# Shaping a nanobody against a helix-turn-helix regulator

The target was a helix-turn-helix transcriptional regulator from Actinomycetes, possibly a single domain of it. The binder was a 126-residue nanobody.

Target sequence: MRLSQTETWLPQPDLARVDVGTVLQALSDPVRLRIVRLLDATGEGSCTTLDVPVKHSTVSHHLRTLRESGVLATRLVGNTRLSRLRKDELERRFPGLLTSVLAATPPVATPEPA

Starting nanobody: QVQLVESGGGLVQAGDSLRLSCAASGRTDSVLAFAWFRQAPGKEREFVAAIFWNGDRSYYADSVRGRFTISKDNAKNTVNLRMNSLKSEDTAIYYCAASTSVTISKISKPEEYDYWGQGTQVTVSS

Predicted complex (target, then binder):
Amino acid sequence: MRLSQTETWLPQPDLARVDVGTVLQALSDPVRLRIVRLLDATGEGSCTTLDVPVKHSTVSHHLRTLRESGVLATRLVGNTRLSRLRKDELERRFPGLLTSVLAATPPVATPEPA
Amino acid sequence: QVQLVESGGGLVQAGDSLRLSCAASGRTDSVLAFAWFRQAPGKEREFVAAIFWNGDRSYYADSVRGRFTISKDNAKNTVNLRMNSLKSEDTAIYYCAASTSVTISKISKPEEYDYWGQGTQVTVSS
């Protein structure tokens, strides 16, 4: 497979330069916490695939806030922005932080039956 | 375009195990989830299991929970379905499917899957 050479990533901070307070502030919103929980479950998501009870434009704003704080990275695939948690990097920079936040958030919704 | 090719089907006895594989190729970099569906003669296609490609969660139909395990091999671009304790009612054509847009709430809905394999037959004799 050779298509990965066309990936473009949106700007994101170097986590070595990010204070824990910046991450905590980004995670202080209930919708952003749900987004993080959903991304942990799905691996990746976009403003159209994340099941949150807000408009797509609001989801896009929250995704940008999380990206600019260092919590997630976003790649461009065609016309779609796919976001994922910077999970391993966050664990190296702030051991135990993301795990503890996820343990304190409500479970994501159960899939609908077929 | 994503191409999916299933393998591993066959004829087995009730109580046996079987492992299906789904090889994915083409432009797989935007696929969010893979799933297995099955269709018995005269019945509608039904959900079996799904996995988010970059996530850590698997989802199962109630009829197979505890007996079937979906797994992935990101290096080989394959999705596998290990089927234990097979029953005659598991007899069906098993299809691999992939989606670039499915959500958790819709993970079991066949209309949410953009790409489908040709299927592999599993027959469980009593």

Residues are numbered sequentially along each chain, without an antibody numbering scheme. The site on the target took in a helix end at Ala41 and Thr42, loop residues including Glu44, Thr49 and Asp51, a strand surface around Arg75, and the proline-rich C-terminal tail. The nanobody met it with its three binding loops, CDR1, CDR2 and CDR3.

All structures and binding changes here were computed by a predictive model, and none was measured. Each step altered the parent, meaning the best design so far, and was judged against it.

## Step 1. Position 32

The binder bearing glutamine in place of Leu32 was predicted to stick to the target far worse than the parent. This CDR1 leucine had rested against the target's Glu44 and Thr49, and the variant could not be placed reliably. A polar amide probably made a poor replacement for that nonpolar surface, and leucine stayed.

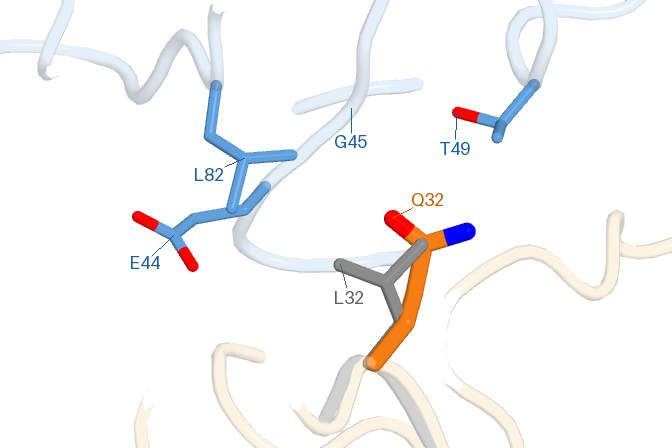
Glutamine (orange) in place of Leu32 (gray), overlaid on the parent's pose, with target Glu44, Thr49 and Leu82 in blue. These views use one predicted model apiece and draw its polar contacts as dashes; only those that persist from model to model count as bonds in the text.

## Step 2. Positions 59 and 105

With aspartate in place of Tyr59 and isoleucine in place of Ser105, the modelled interaction lost much of its strength. Tyr59 in CDR2 had lain against target Pro111, while Ser105 in CDR3 had hydrogen-bonded to target Asp51. No dependable arrangement emerged for the variant. Losing either the ring or the serine hydroxyl could have been responsible, and neither substitution was kept.

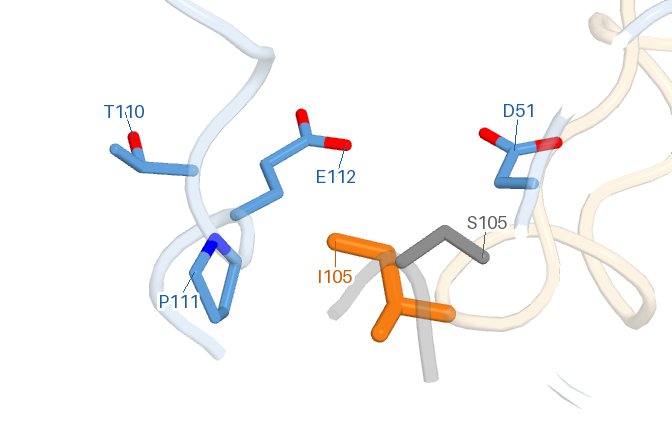
Isoleucine in place of Ser105, with target Asp51, Pro111 and Glu112.

## Step 3. Position 101

In the variant with tryptophan in place of Ser101, the binder's predicted hold was far weaker. This CDR3 serine had only grazed target Thr49, and the variant's position on the target was uncertain. The bulky indole may have found too little room, and the parent was retained.

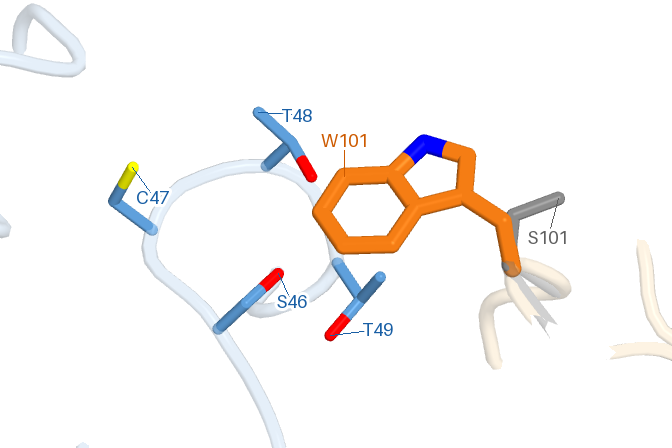
Tryptophan in place of Ser101, overlaid on the parent's pose beside target Ser46 through Thr49.

## Step 4. Position 108

Introducing aspartate in place of Ser108 lowered the predicted affinity. The CDR3 serine had touched target Ala114 and hydrogen-bonded to the backbone of target Glu112. The new contacts could not be trusted, but a charged aspartate side chain cannot donate such a bond and might also have been repelled by the glutamate. Serine stayed.

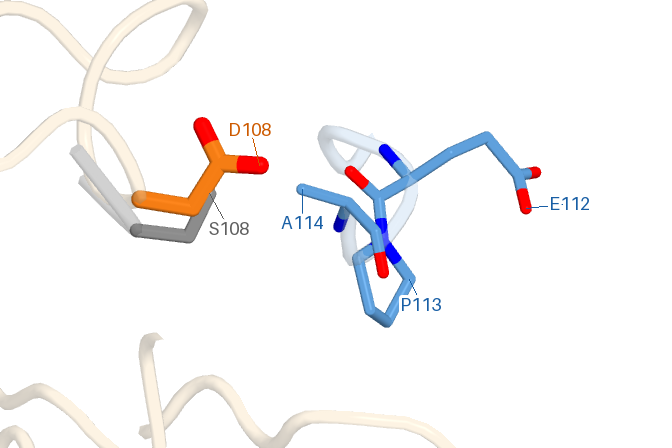
Aspartate in place of Ser108, with target Glu112, Pro113 and Ala114.

## Step 5. Position 107

The binder bearing glutamine in place of Ile107 was expected to stick far worse than the parent. Isoleucine, in CDR3, had sat against target Pro111, and the variant had no convincing placement. A proline ring offers mainly hydrocarbon surface, which likely suited isoleucine better than an amide. The substitution was dropped.

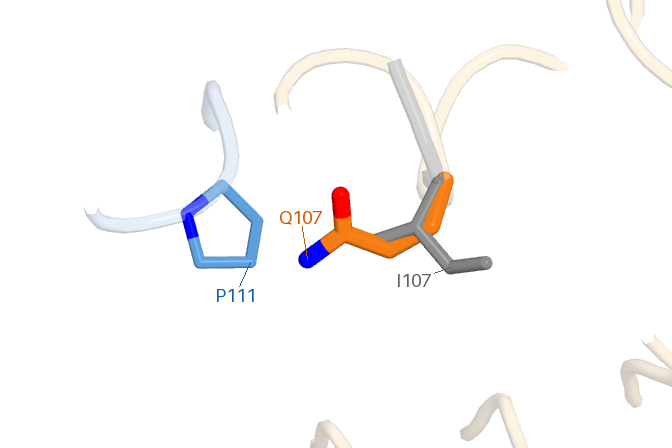
Glutamine in place of Ile107, overlaid on the parent's pose beside target Pro111.

## Step 6. Positions 52 and 104

With valine in place of Phe52 and serine in place of Ile104, the computed interaction weakened greatly. Phe52 in CDR2 and Ile104 in CDR3 had both pressed against target Thr42, with the isoleucine also reaching target Pro111. The variant's binding mode was unresolved. Shrinking both side chains probably removed useful packing, though their effects could not be separated, and the starting design remained the parent.

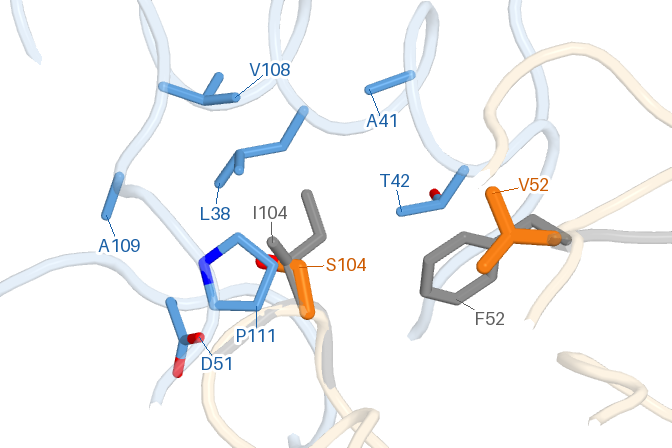
Serine in place of Ile104 and valine in place of Phe52, overlaid on the parent's pose near target Thr42, Val108 and Pro111.

## Step 7. Positions 29 and 57

In the variant with asparagine in place of Asp29 and tyrosine in place of Arg57, the predicted hold was far stronger, and this became the parent. Position 29 in CDR1 kept its backbone hydrogen bond to target Arg75. In CDR2, Arg57 had put a positive charge near target Arg37. Tyrosine removed that charge, stayed against target Ala41 and added a backbone-to-backbone hydrogen bond with it.

Elsewhere in the binder, Asp56 gained a backbone bond with target Ala41, Thr103 a hydrogen bond to target Asp51, and Ile104 a contact with target Val108. Less repulsion and a closer fit at the helix end were plausible causes, although neither substitution was tested alone.

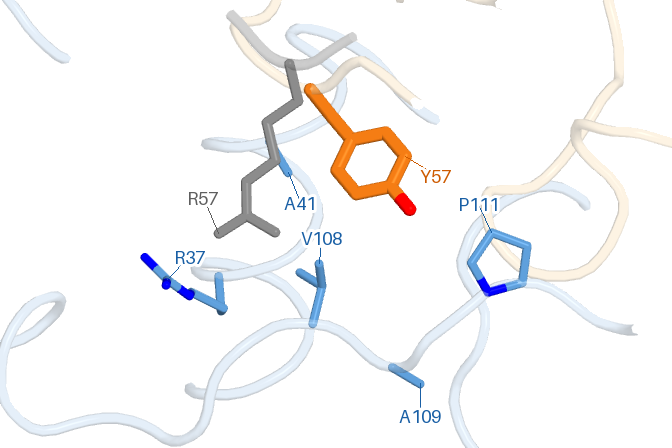
Tyrosine in place of Arg57, with target Arg37, Ala41 and Val108.

## Step 8. Position 105

Introducing arginine in place of Ser105 raised the predicted affinity, and the substitution was carried forward. Where serine had hydrogen-bonded to target Asp51, arginine lay against the target's Asp51 and Glu112 and formed salt bridges with both, preserving the backbone pairing with Glu112. The binder's Ser108 regained its bond to that glutamate's backbone, while its Thr103 lost contact with the aspartate. A long, positive side chain seemed well suited to linking the acidic loop and tail.

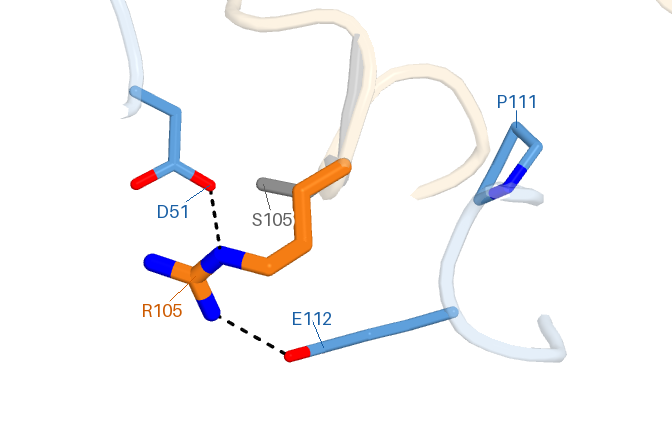
Arginine in place of Ser105, with target Asp51, Pro111 and Glu112.

## Step 9. Position 58

The binder bearing threonine in place of Ser58 was predicted to stick about as well as the parent. Neither residue made a consistent target contact from this CDR2 position, so the extra methyl group presumably had little to affect. Serine was retained.

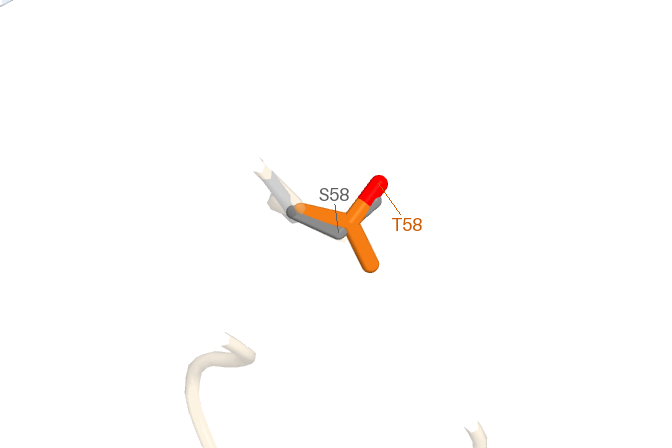
Threonine in place of Ser58, with no target residue near enough to draw.

## Step 10. Positions 52 and 59

With isoleucine in place of Phe52 and methionine in place of Tyr59, the modelled interaction lost a great deal of strength. The rings had met target Thr42 and Pro111 respectively, and without them no reliable complex emerged. Both replacements were hydrophobic, suggesting that aromatic size or shape mattered at one position or both. The rings stayed.

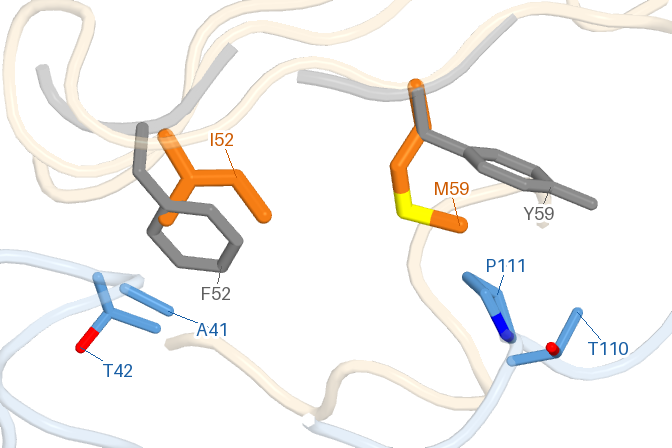
Methionine in place of Tyr59 and isoleucine in place of Phe52, overlaid on the parent's pose near target Thr42 and Pro111.

## Step 11. Positions 29 and 55

In the variant with tyrosine in place of both Asn29 and Gly55, the predicted hold was far weaker. Both original residues had bonded through their backbones, Asn29 to target Arg75 and Gly55 to target Thr42. The variant could not be positioned with confidence and was discarded. A ring may have blocked the close approach that glycine allowed CDR2, though bulk at position 29 could also have contributed.

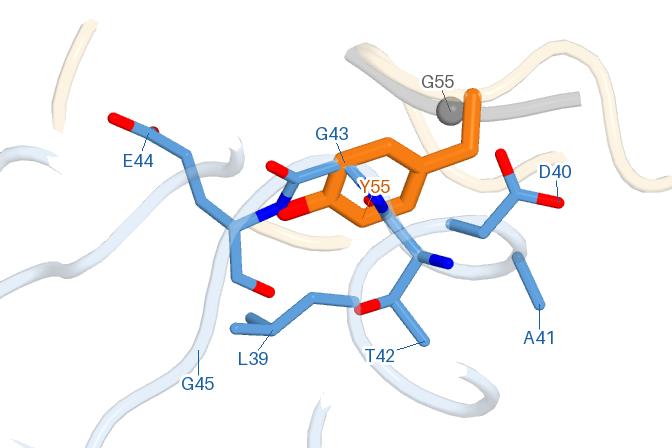
Tyrosine in place of Gly55, overlaid on the parent's pose beside target Leu39 through Gly45.

## Step 12. Position 102

Introducing isoleucine in place of Val102 sharply lowered the predicted affinity. Both residues merely brushed target Thr49 from CDR3, so the contacts did not explain the loss. Valine stayed.

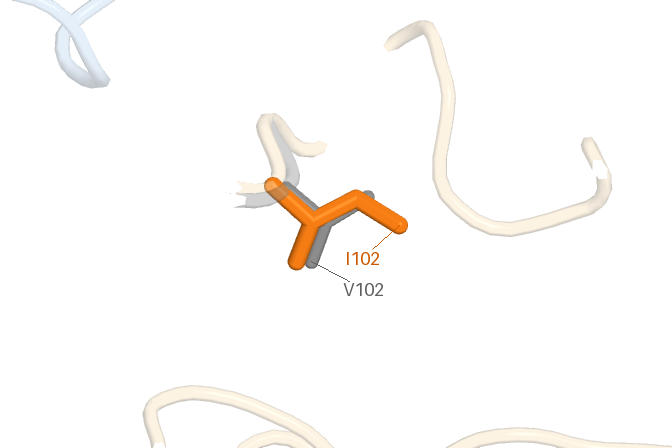
Isoleucine in place of Val102, with no target residue close enough to show.

## Step 13. Positions 30 and 32

The binder bearing aspartate in place of Ser30 and glycine in place of Leu32 was expected to stick far worse. In CDR1, Ser30 had lightly touched target Val77 and Leu82, while Leu32 had leaned on target Glu44 and Thr49. The new arrangement was uncertain. Lost leucine packing would fit step 1, but the added charge could not be excluded as a cause. Neither substitution was kept.

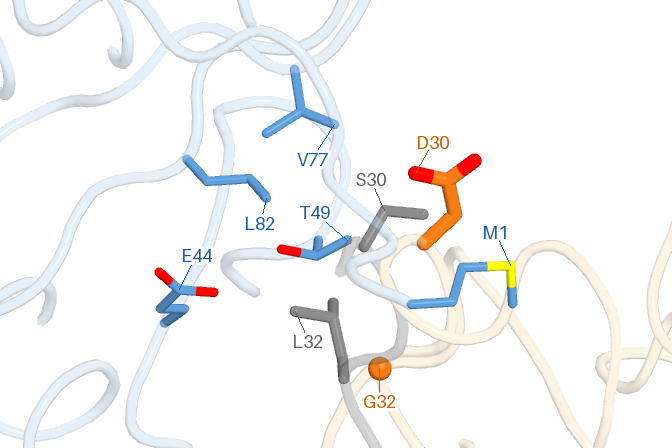
Glycine in place of Leu32 and aspartate in place of Ser30, with target Glu44, Thr49, Val77 and Leu82.

## Step 14. Positions 31 and 57

With leucine in place of Val31 and serine in place of Tyr57, the computed interaction lost strength. Position 31 in CDR1 had no persistent target contact before or after. Ser57 still touched target Ala41 and hydrogen-bonded to its backbone, but lacked tyrosine's backbone-to-backbone bond and its reach to target Val108. That hinted at a role for the ring, although leucine might have acted indirectly. The parent stood.

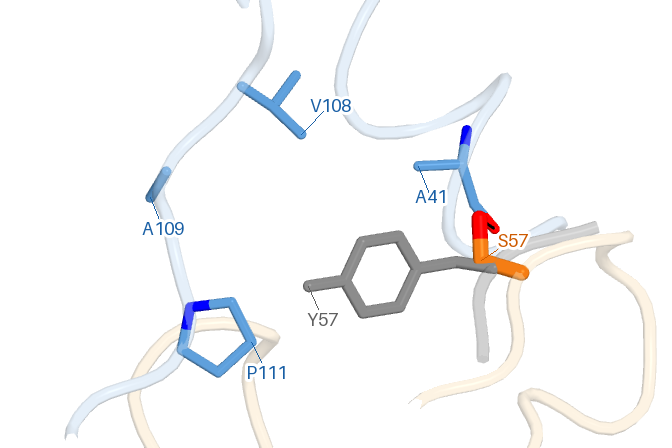
Serine in place of Tyr57, with target Ala41, Val108 and Pro111.

## Step 15. Position 103

In the variant with phenylalanine in place of Thr103, the predicted hold was much weaker. The CDR3 threonine had nestled against target Thr49, and the variant lacked a trustworthy placement. As in step 3, a large ring may have crowded this target loop. Threonine was retained.

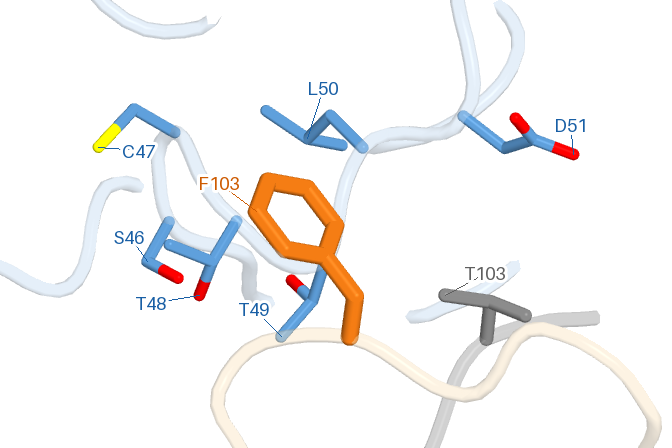
Phenylalanine in place of Thr103, overlaid on the parent's pose beside target Ser46 through Asp51.

## Step 16. Positions 27 and 54

Introducing isoleucine in place of Arg27 and arginine in place of Asn54 raised the predicted affinity, and both were carried forward. Position 27 in CDR1 only skimmed target Gln5 either way. In CDR2, Arg54 kept asparagine's contact with target Gly43 and replaced its hydrogen bond to target Glu44 with a salt bridge and close packing. This may have outweighed the nearby positive charges of target Arg75 and Arg84, but the gain could be assigned only to the pair.

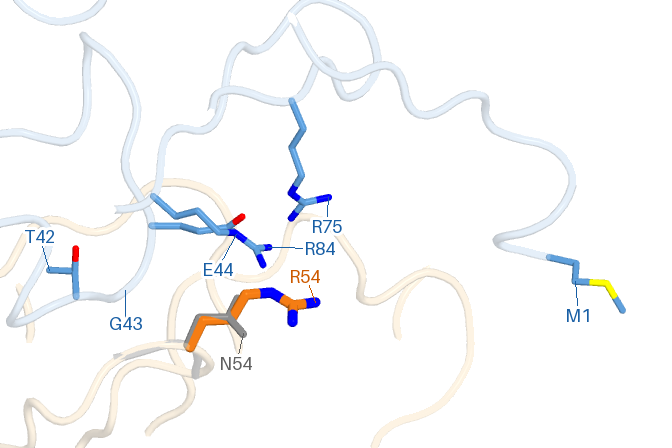
Arginine in place of Asn54, with target Gly43, Glu44, Arg75 and Arg84.

## Step 17. Positions 29 and 52

The binder bearing tryptophan in place of Asn29 and glutamine in place of Phe52 was predicted to stick far worse and was set aside. Asn29 had made a backbone bond to target Arg75, and Phe52 had rested on target Thr42; their replacements could not be located reliably. Added bulk at 29 and ring loss at 52 had each accompanied earlier declines, so either might have been responsible.

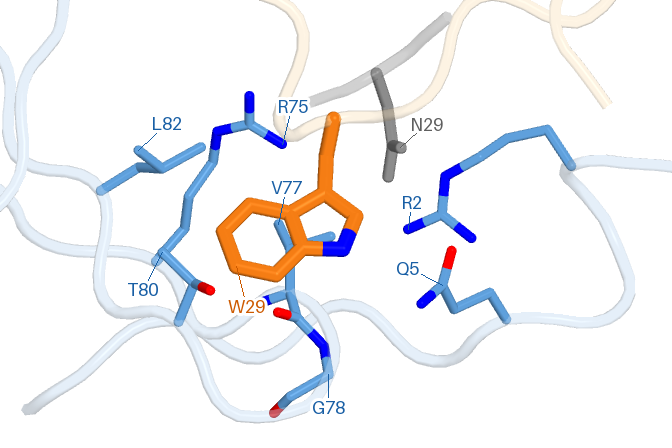
Tryptophan in place of Asn29, overlaid on the parent's pose near target Gln5, Arg75 and Val77.

## Step 18. Positions 29 and 57

With aspartate in place of Asn29 and arginine in place of Tyr57, the modelled interaction lost much of its strength, and the parent was kept. This reversed step 7. Position 29 again held its backbone bond to target Arg75, while Arg57 touched target Ala41 but lost the backbone pairing there and the contact with target Val108. The binder's Lys106 gained packing and a salt bridge with target Glu112, which evidently did not compensate. The contacts pointed toward position 57, though the two substitutions remained unseparated.

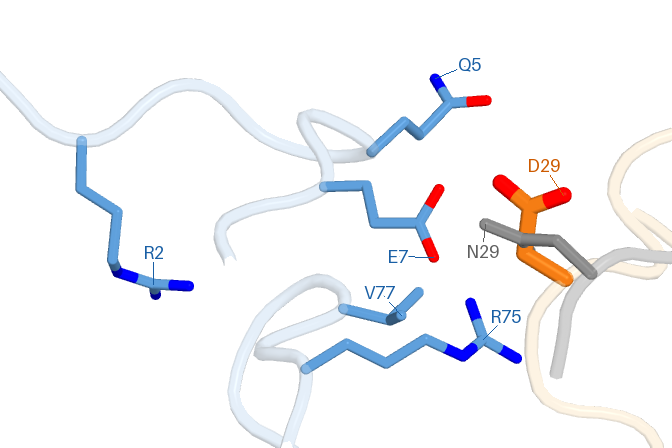
Aspartate in place of Asn29, with target Arg2, Gln5, Glu7 and Arg75.

## The resulting design and what the target favored

The best design came from step 16 and was predicted to bind far better than the start, with a confidently modelled interface. Its new residues were Ile27, Asn29, Arg54, Tyr57 and Arg105.

Final nanobody: QVQLVESGGGLVQAGDSLRLSCAASGITNSVLAFAWFRQAPGKEREFVAAIFWRGDYSYYADSVRGRFTISKDNAKNTVNLRMNSLKSEDTAIYYCAASTSVTIRKISKPEEYDYWGQGTQVTVSS

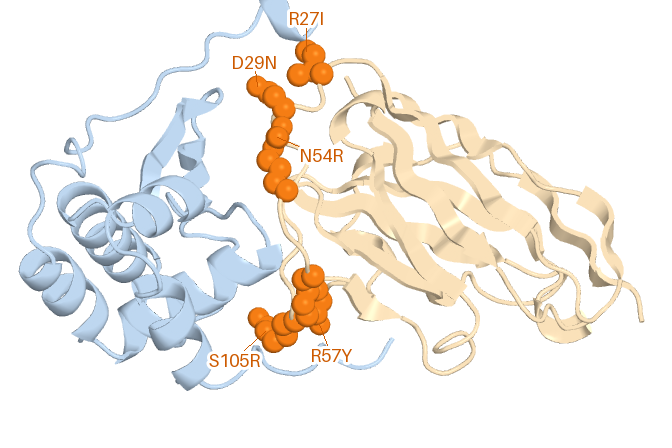
The whole final complex, with the target pale blue, the binder pale orange and the side chains that differ from the start as orange spheres.

The predictions favored an interface carried mainly by CDR2 and CDR3. Aromatic residues at binder positions 52, 57 and 59, with isoleucines at 104 and 107, covered the target's helix end and its tail at Val108 and Pro111. The binder's Leu32 supplied nonpolar contact with the neighboring target loop, and its backbone from Gly55 to Tyr57 hydrogen-bonded to the helix end.

Positive charge was favored where it met acidic partners, most clearly arginine at binder position 105 between target Asp51 and Glu112. The binder's Arg54, facing target Glu44, was supported only together with Ile27, as was its Tyr57 with Asn29. At binder position 108, serine, a small hydrogen-bond donor, was preferred to aspartate.

The predictions argued against glutamine at binder positions 32 and 107, large rings at 101 and 103, and even isoleucine at 102. With less certainty, because the substitutions came in pairs, they also disfavored bulk at 29 or 55, losing the rings at 52 or 59, and a positive charge at 57 beside the target's Arg37.